Target, preprotein translocase subunit SecB from Bacteroidota (possibly one domain): MSSKKEENIEFQLINIEILESEIKAPTEPLINNIVFSFDIALEQRFNVEQELIFVICDITVFPQANPEQKLGKYRSNCIFKVNNLNKYITDNKKVNLSDNFIVTINSVALSTTRGLMFSLFKGTFLQRAILPLLDPSQYKKERNKQKPYML

Starting binder, a 124-residue nanobody: QVQLVESGGGLVQAGGSLRLSCAASERTSIPYNMGWFRQAPGKEREFVAAINMLFLGTDYADSVKGRFTISRDNNKNTISLQMNSLKPEDTAVYYCAAANSPLDASVPEYYRHWGQGTQVTVSS

In silico complex, binder last:
């Protein structure tokens, strides 16, 4: 039963595109106990006529000790069909989607991208560079720290 | 390149309230974390509050917990800081910042983009 204060948004992940993937050879040999870090950004785009939301994940991988040395890049596009998307777009082209829905599609997109990056990096020097799990509740308890991965 | 613009600073009596806002110039890219830092004269810059822009989790410095609330505007890469029960020791320049790093949101070195700051003065 839907909540009496919220409408259920019907949606489905209908496609996944790989927009960019890159592994760059390091300029110097990587140390045995290297720690990888990630830059994470999202971009959201809408096509109201086709009832689509695009969640683009933009991930850069680098050594924690040398952030200027970018070792990998992954840019994915998760495409969601959202039934009656026009209902959530105002006359001023503003999006009126709930926080819970936005968090859900961002979580799906990041989880999907984690799996795509794992597949790309397997058998390479980046194979242990796994995009970490980011639970909002655990995030608060741990003061937003992530444990780095080691080779 | 992202530019951050703060607003809402000013002079207020102790016990009063202020609401700071910060807007990002680039509206298509959502940074991983946004936060507020402050610096009083002669002191080091200190963490105030942060929000994860993707998952909406928040973190606060112990000195402001229960008095300050960080929030995000769903339609914009905009954050706000509601400051209640203000004390003279809250007097500082408040800076908005953005980071793509998922590392500790309380560490200013992980933030690559900073606003110019807005003065908050709390008189006794």
């Amino acid at each position: 039963m839907s909540s009496k204060k919220e409408e259920n948004i019907e949606f489905q992940l209908i496609n996944i595109e790989i927009l960019e993937s890159e592994i760059k050879a390091p300029t110097e040999p990587l140390i045995n106990n290297i720690v990888f870090s990630f830059d994470i950004a999202l971009e959201q785009r809408f096509n109201v006529e086709q009832e689509l939301i695009f969640v683009i994940c933009d991930i850069t991988v680098f050594p924690q000790a040398n952030p200027e040395q970018k070792l990998g890049k992954y840019r994915s596009n998760c495409i969601f069909k959202v039934n009656n998307l026009n209902k959530y777009i105002t006359d001023n082209k503003k999006v009126n989607l709930s926080d819970n829905f936005i968090v859900t599609i961002n979580s799906v997109a990041l989880s999907t991208t984690r799996g795509l990056m794992f597949s790309l990096f397997k058998g390479t020097f980046l194979q242990r560079a796994i995009l970490p799990l980011l639970d909002p509740s655990q995030y608060k308890k741990e003061r937003n720290k992530q444990k780095p991965y080691m080779l | 390149q992202v530019q951050l613009v703060e607003s809402g600073g000013g002079l207020v009596q102790a016990g009063g309230s202020l609401r700071l806002s910060c807007a990002a110039s680039e509206r298509t890219s959502i940074p991983y974390n946004m936060g507020w830092f402050r610096q009083a004269p002669g002191k080091e810059r200190e963490f105030v509050a942060a929000i994860n822009m993707l998952f909406l989790g928040t973190d606060y410095a112990d000195s402001v917990k229960g008095r300050f609330t960080i929030s995000r505007d769903n339609n914009k890469n905009t954050i706000s800081l509601q400051m209640n029960s203000l004390k003279p020791e809250d007097t500082a320049v408040y800076y908005c910042a953005a980071a793509n790093s998922p590392l500790d949101a309380s560490v200013p070195e992980y933030y690559r983009h900073w606003g110019q700051g807005t003065q908050v003065t709390v008189s006794s």

The site on SecB comprised a strand (Phe38 to Arg45), a helical face (Asp99 to Leu110), a loop around Val95 and the stretch from Leu134 to Tyr139. All structures and binding outcomes here were computed, and none was measured. Numbering is sequential along each chain, not by an antibody scheme. Every mutation was in the binder and was made on the parent sequence, the best design up to that point.

## Mutant 1

Carrying p.Ser29Phe, p.Leu56Phe and p.Leu103Asp, the nanobody was predicted to bind more strongly than the starting design. In CDR1, Ser29 had only grazed the target strand, whereas Phe29 packed on its Ala41. In CDR2, Leu56 had rested on target Asp99, and the larger Phe56 also reached Ile102 and Val103, while framework Arg72 gained a salt bridge to Asp99. Position 103 in CDR3 made no steady contact before or after. Added hydrophobic burial plausibly helped, although no mutation was tested alone. This mutant became the parent sequence.

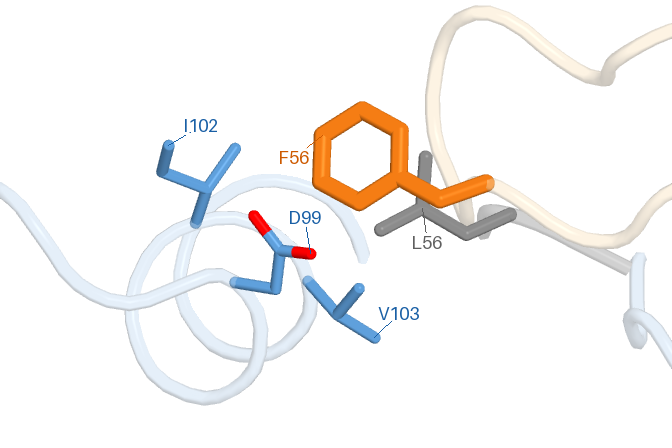
The p.Leu56Phe mutation beside target Asp99, Ile102 and Val103, with the old side chain gray, the new one orange and target residues blue. These views use one predicted model apiece and draw its polar contacts as dashes; the text follows the consensus of the predictions, so the two can differ.

## Mutant 2

The p.Asn52His, p.Thr58Ser and p.Asn100Gln mutant appeared, in the model, to bind far less strongly than the parent sequence. No reliable pose emerged. In CDR2, Asn52 had packed on target Tyr139, which Thr58 only brushed. In CDR3, Asn100 had lain against target Asp39 and Ile40, with a backbone hydrogen bond to the latter. Either contact region may have been disturbed.

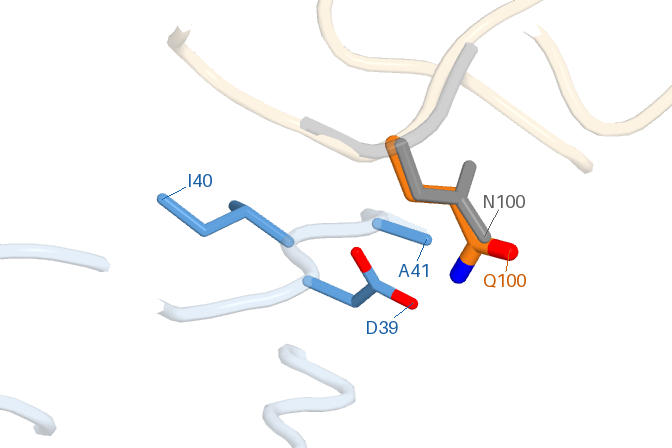
The p.Asn100Gln mutation with target Asp39, Ile40 and Ala41.

## Mutant 3

For p.Asn33Ile and p.Asp59Trp, the predicted effect on affinity was strongly detrimental. Position 33 stayed clear of the target. Asp59 had packed on target Tyr139, whereas Trp59 met Pro136 in a shifted pose. Binder Phe55 lost its contact with that proline, and Phe56 lost target Asp99 and Ile102, suggesting that the bulky indole displaced CDR2.

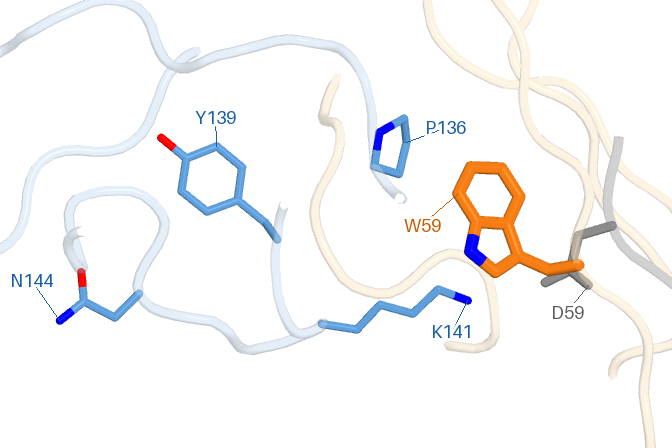
The p.Asp59Trp mutation with target Pro136 and Tyr139.

## Mutant 4

With p.Tyr32Gln and p.Asp103Leu, the modelled complex seemed much more loosely bound. Tyr32 had spanned target Ile40 and Leu134, but Gln32 kept only Leu134, and the restored Leu103 made just a glancing contact. Binder Asn100 and Pro102 also stopped packing on Ile40, so the hydrophobic cluster around that residue appeared to have opened.

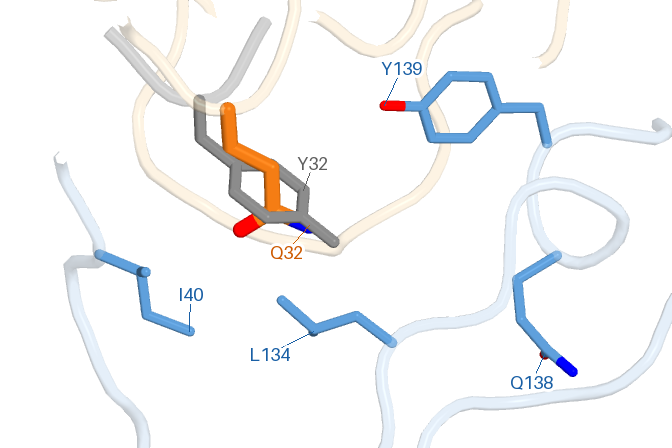
The p.Tyr32Gln mutation with target Ile40 and Leu134.

## Mutant 5

Against the parent sequence, p.Phe55Tyr, p.Asp103Ala and p.Ala105Trp sharply lowered predicted affinity. Tyr55 kept the contacts of Phe55 with target Ser107, Leu110, Leu134 and Pro136 and added Val103, while Ala103 and Trp105 made little or no contact. Burying a hydroxyl in this largely nonpolar patch may have been costly. Binder Arg112 also came near the like-charged target Lys70.

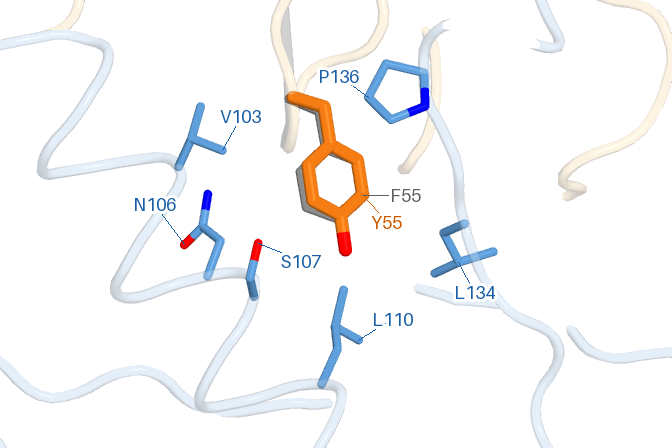
The p.Phe55Tyr mutation with target Val103, Ser107, Leu110, Leu134 and Pro136.

## Mutant 6

Carrying p.Leu54Ser and p.Asp104Thr, the nanobody was expected to be a far weaker binder, and its placement was uncertain. Leu54 had linked strand and helix, packing on target Leu42 while its backbone hydrogen-bonded to Asn106. A small polar serine would probably leave that space unfilled. Asp104 had only skimmed target Arg143 and Asn144.

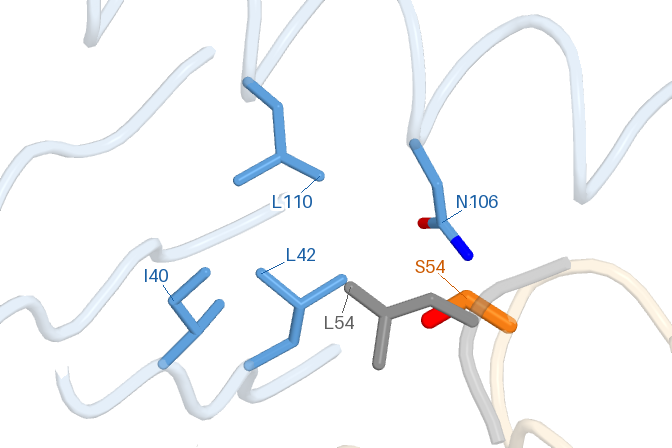
The p.Leu54Ser mutation, laid onto the parent pose, with target Leu42, Asn106 and Leu110.

## Mutant 7

The p.Ile30Pro and p.Pro102Arg mutant seemed, by computation, to bind much less strongly, with no dependable pose. Ile30 had packed on target Leu42 and Gln44 and formed a backbone hydrogen bond with Leu42. Proline lacks an amide hydrogen and restricts the backbone, so it could have broken this pairing. Arg102 also put a charge where proline had covered the nonpolar target Ile40.

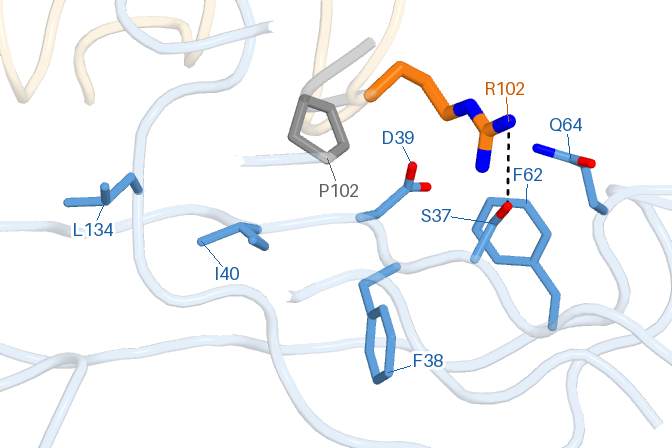
The p.Pro102Arg mutation with target Phe38, Asp39 and Ile40.

## Mutant 8

For p.Ile51Phe, p.Glu109Asn and p.Tyr110Glu, the computed effect on affinity was detrimental. None of these positions touched the target steadily before or after, yet the pose shifted. The contacts did not explain the result.

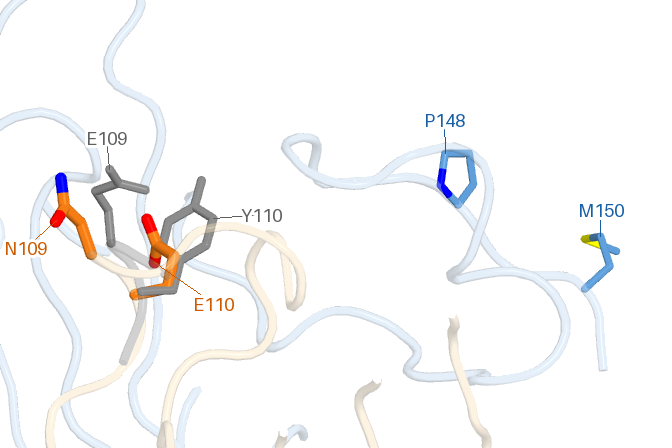
The p.Glu109Asn and p.Tyr110Glu mutations with target Pro148 and Met150.

## Mutant 9

With p.Asn52Gly and p.Asp103Gly, the predicted complex was far more loosely bound and could not be placed reliably. Gly52 removed the side chain that had met target Tyr139, whereas Asp103 had no steady contact to lose. The glycines may also have made CDR2 and CDR3 too flexible.

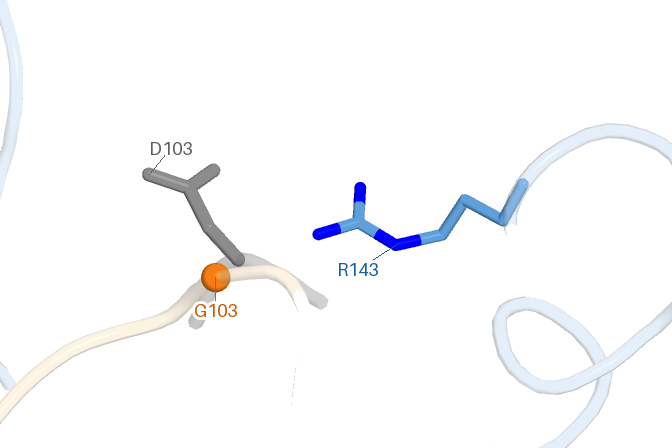
The p.Asp103Gly mutation, laid onto the parent pose, with target Arg143.

## Mutant 10

Relative to the parent sequence, p.Tyr32Ala and p.Asn100Leu kept predicted affinity near baseline. Ala32 lost target Leu134 and scarcely reached Ile40, while Leu100 retained the packing on Asp39 and Ile40 and the backbone hydrogen bond. The Tyr32 ring was therefore dispensable in this combination, perhaps because leucine supplied compensating nonpolar surface. The parent sequence was retained.

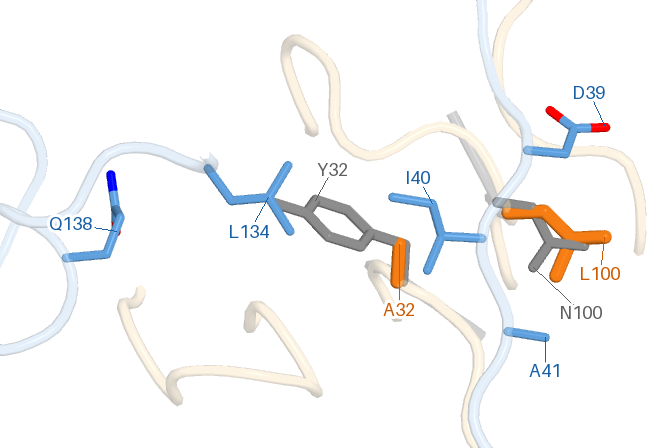
The p.Asn100Leu and p.Tyr32Ala mutations with target Asp39, Ile40 and Leu134.

## Mutant 11

Carrying p.Pro102Gln and p.Glu109Asp, the nanobody was predicted to be a much weaker binder. Gln102 kept the proline's contact with target Ile40, added Phe38 and Pro132, and formed a backbone hydrogen bond with Phe38. Position 109 remained out of contact, and the pose shifted. The added contacts did not account for the outcome, but proline's rigidity may have helped to shape CDR3.

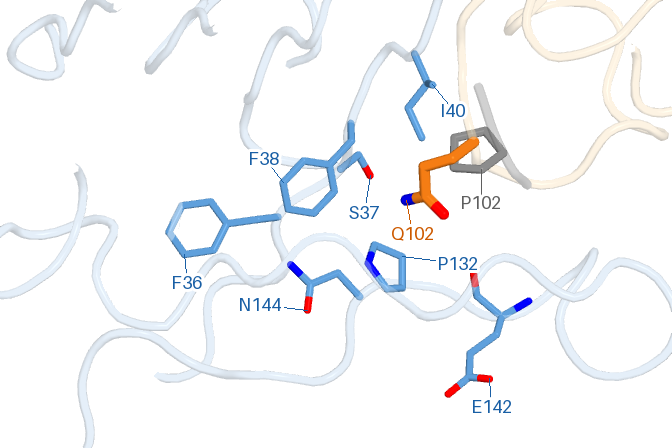
The p.Pro102Gln mutation with target Phe38, Ile40 and Pro132.

## Mutant 12

The p.Asn52Asp and p.Asp103Ser mutant appeared to bind far less strongly in the prediction. Asp52 lost the contact with target Tyr139, and Ser103 only brushed Arg143. Binder Tyr32 and Asn100 also stopped packing on target Ile40. Since aspartate nearly matches asparagine in shape, its charge may have been unwelcome, although the change at 103 could equally have contributed.

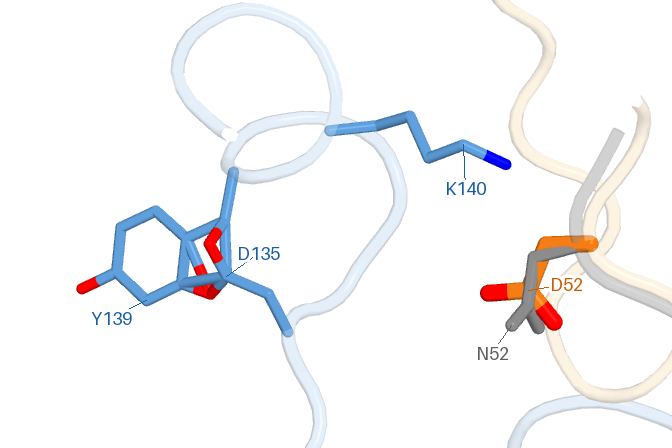
The p.Asn52Asp mutation with target Asp135, Tyr139 and Lys140.

## Mutant 13

For p.Thr28Arg, p.Phe56Val and p.Gly57Asp, the expected effect on affinity was severely detrimental, and no credible pose was found. Thr28 had lain loosely beside target Leu42, Glu43 and Arg45, the last of which might repel an arginine. Valine was probably too short to cover the helix as Phe56 had, and Asp57 added bulk and charge where glycine had skirted target Pro136 and Tyr139.

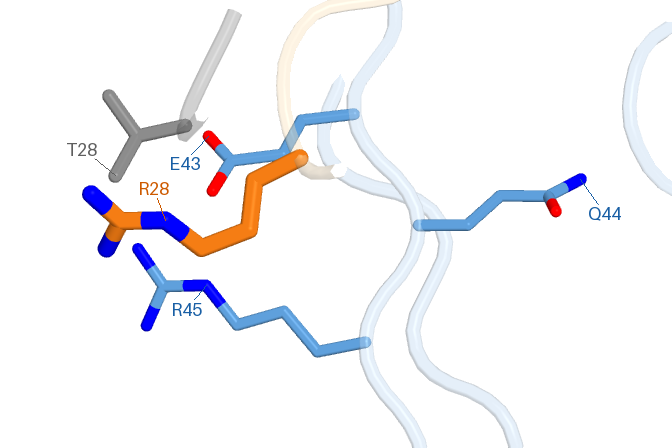
The p.Thr28Arg mutation with target Glu43, Gln44 and Arg45.

## Mutant 14

With p.Thr28Ile and p.Thr58Leu, the modelled complex seemed about as tightly bound as before. Ile28 turned a marginal contact into packing on target Glu43. Leu58 lost the light contact with target Tyr139, and binder Asp59 also left that residue as the pose shifted. These small changes may have cancelled, and the parent sequence was kept.

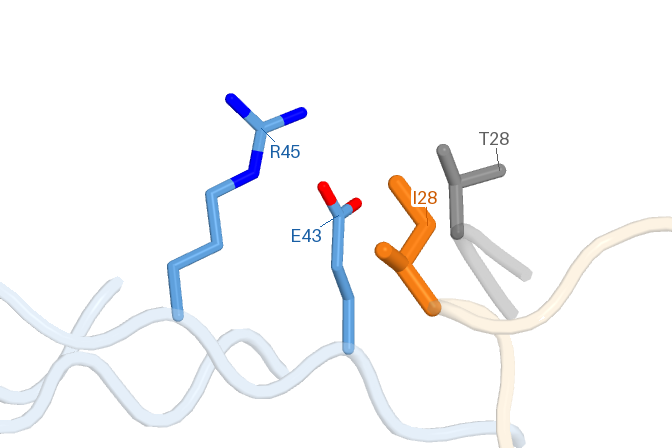
The p.Thr28Ile mutation with target Glu43 and Arg45.

## Mutant 15

Against the parent baseline, p.Asn52Gly, p.Glu109Thr and p.Tyr110His greatly lowered computed affinity and left the pose unresolved. Only Asn52 had made steady contact, with target Tyr139. Its removal was a plausible cause, as in mutant 9, although positions 109 and 110 had also changed in the unfavorable mutant 8.

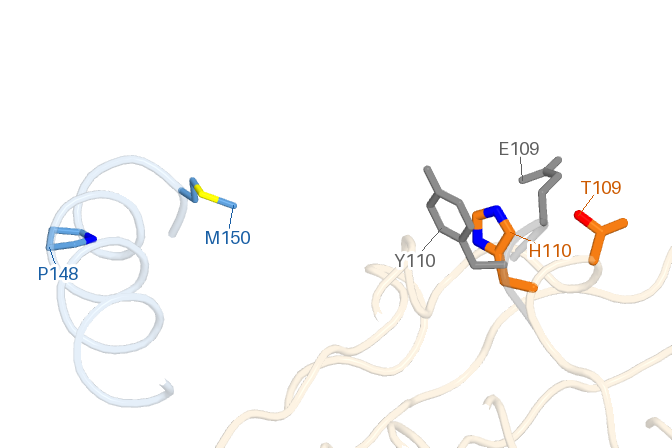
The p.Glu109Thr and p.Tyr110His mutations with target Pro148 and Met150.

## Mutant 16

Carrying p.Ile30Met, p.Tyr32Trp and p.Asn33Arg, the nanobody was predicted to bind far more weakly. Met30 preserved the contacts with target Leu42 and Gln44, and Trp32 kept Ile40 and Leu134 while adding a backbone hydrogen bond to Ile40. Arg33 made no steady contact. However, the pose shifted and framework Asn75 lost its hydrogen bond to target Val95, possibly because CDR1 had become crowded.

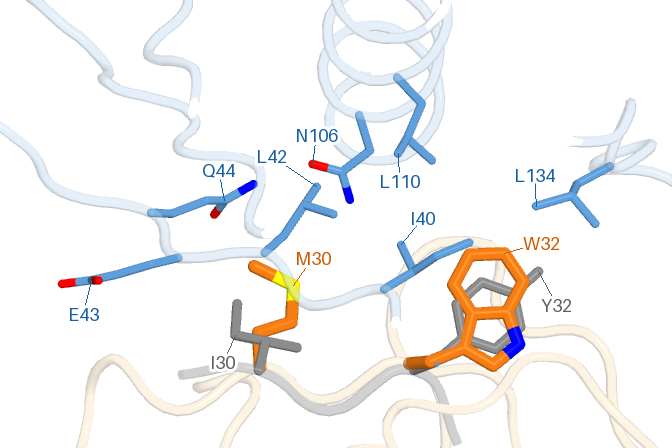
The p.Ile30Met and p.Tyr32Trp mutations with target Ile40, Leu42, Gln44 and Leu134.

## Mutant 17

The p.Thr28Tyr and p.Asn100Met mutant seemed, in the model, to bind more strongly than the parent sequence. Tyr28 packed on target Arg45, which threonine had only grazed, and an aromatic ring is well suited to lying against arginine. Met100 kept the packing on target Asp39 and Ile40 and the backbone hydrogen bond, with a less polar side chain that probably suited Ile40. Binder Asp59 lost target Tyr139, evidently a dispensable contact. The two mutations were not separated, and both entered the new parent sequence.

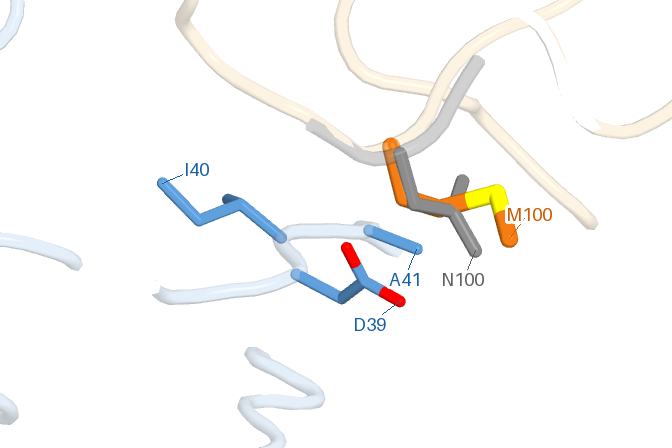
The p.Asn100Met mutation with target Asp39, Ile40 and Ala41.

## Mutant 18

For p.Phe56Leu and p.Pro102Ser, the predicted effect on affinity was strongly detrimental. Leu56 kept target Asp99 and Val103 but lost Ile102, and Ser102 barely reached Phe38 and Ile40, the latter previously covered by proline. Reduced nonpolar packing at both sites apparently outweighed a new backbone hydrogen bond between binder Tyr28 and target Gln44.

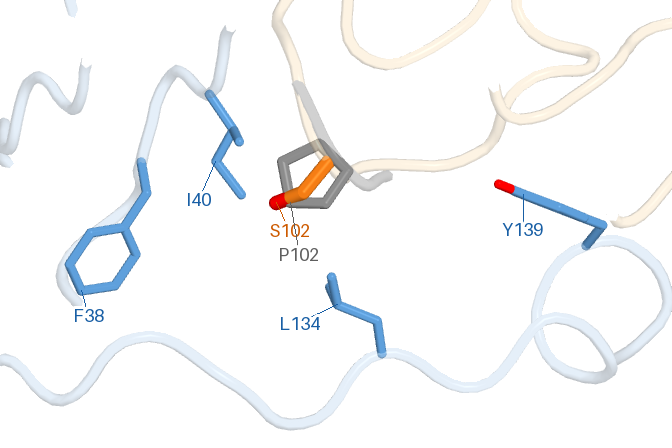
The p.Pro102Ser mutation with target Phe38 and Ile40.

## Final design and site preferences

Mutant 17 was the best design, combining p.Thr28Tyr, p.Ser29Phe, p.Leu56Phe, p.Asn100Met and p.Leu103Asp. It was predicted to bind far more strongly than the starting nanobody, with a confidently modelled interface.

Final sequence: QVQLVESGGGLVQAGGSLRLSCAASERYFIPYNMGWFRQAPGKEREFVAAINMLFFGTDYADSVKGRFTISRDNNKNTISLQMNSLKPEDTAVYYCAAAMSPDDASVPEYYRHWGQGTQVTVSS

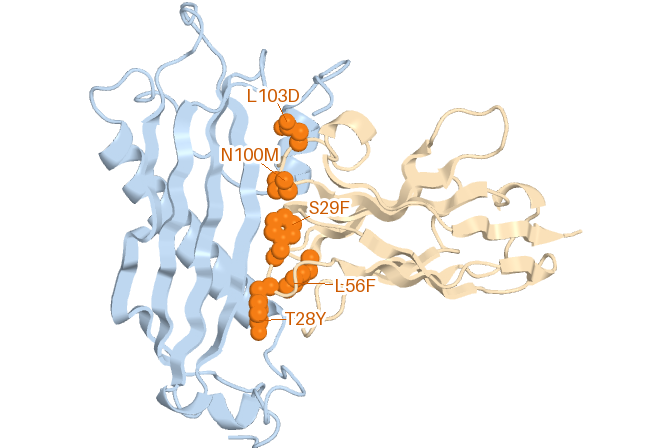
The final complex, with the target pale blue, the binder pale orange and side chains that differ from the start as orange spheres.

Along the target strand, the predictions favored backbone pairing covered by nonpolar or aromatic side chains. Binder Ile30 and Met100 hydrogen-bonded to target Leu42 and Ile40, Tyr28 and Phe29 lay on Arg45 and Ala41, and Pro102 covered Ile40 together with the more replaceable Tyr32. Across the helical face, they favored binder Leu54, Phe55 and Phe56, with a small neutral Asn52 that ended up against target Pro136. At the edges, binder Arg72 and Arg112 formed salt bridges with target Asp99 and Asp39, and Asn75 hydrogen-bonded to Val95.

The predictions disfavored every mutant that replaced binder Asn52, Pro102 or Asp103, although the last made no steady contact. They also disfavored those with proline at 30, a hydroxyl at 54 or 55, a smaller residue at 56 or tryptophan at 59. Because mutations always came in groups, these preferences remained inferences, and additional contacts did not by themselves signal stronger predicted binding.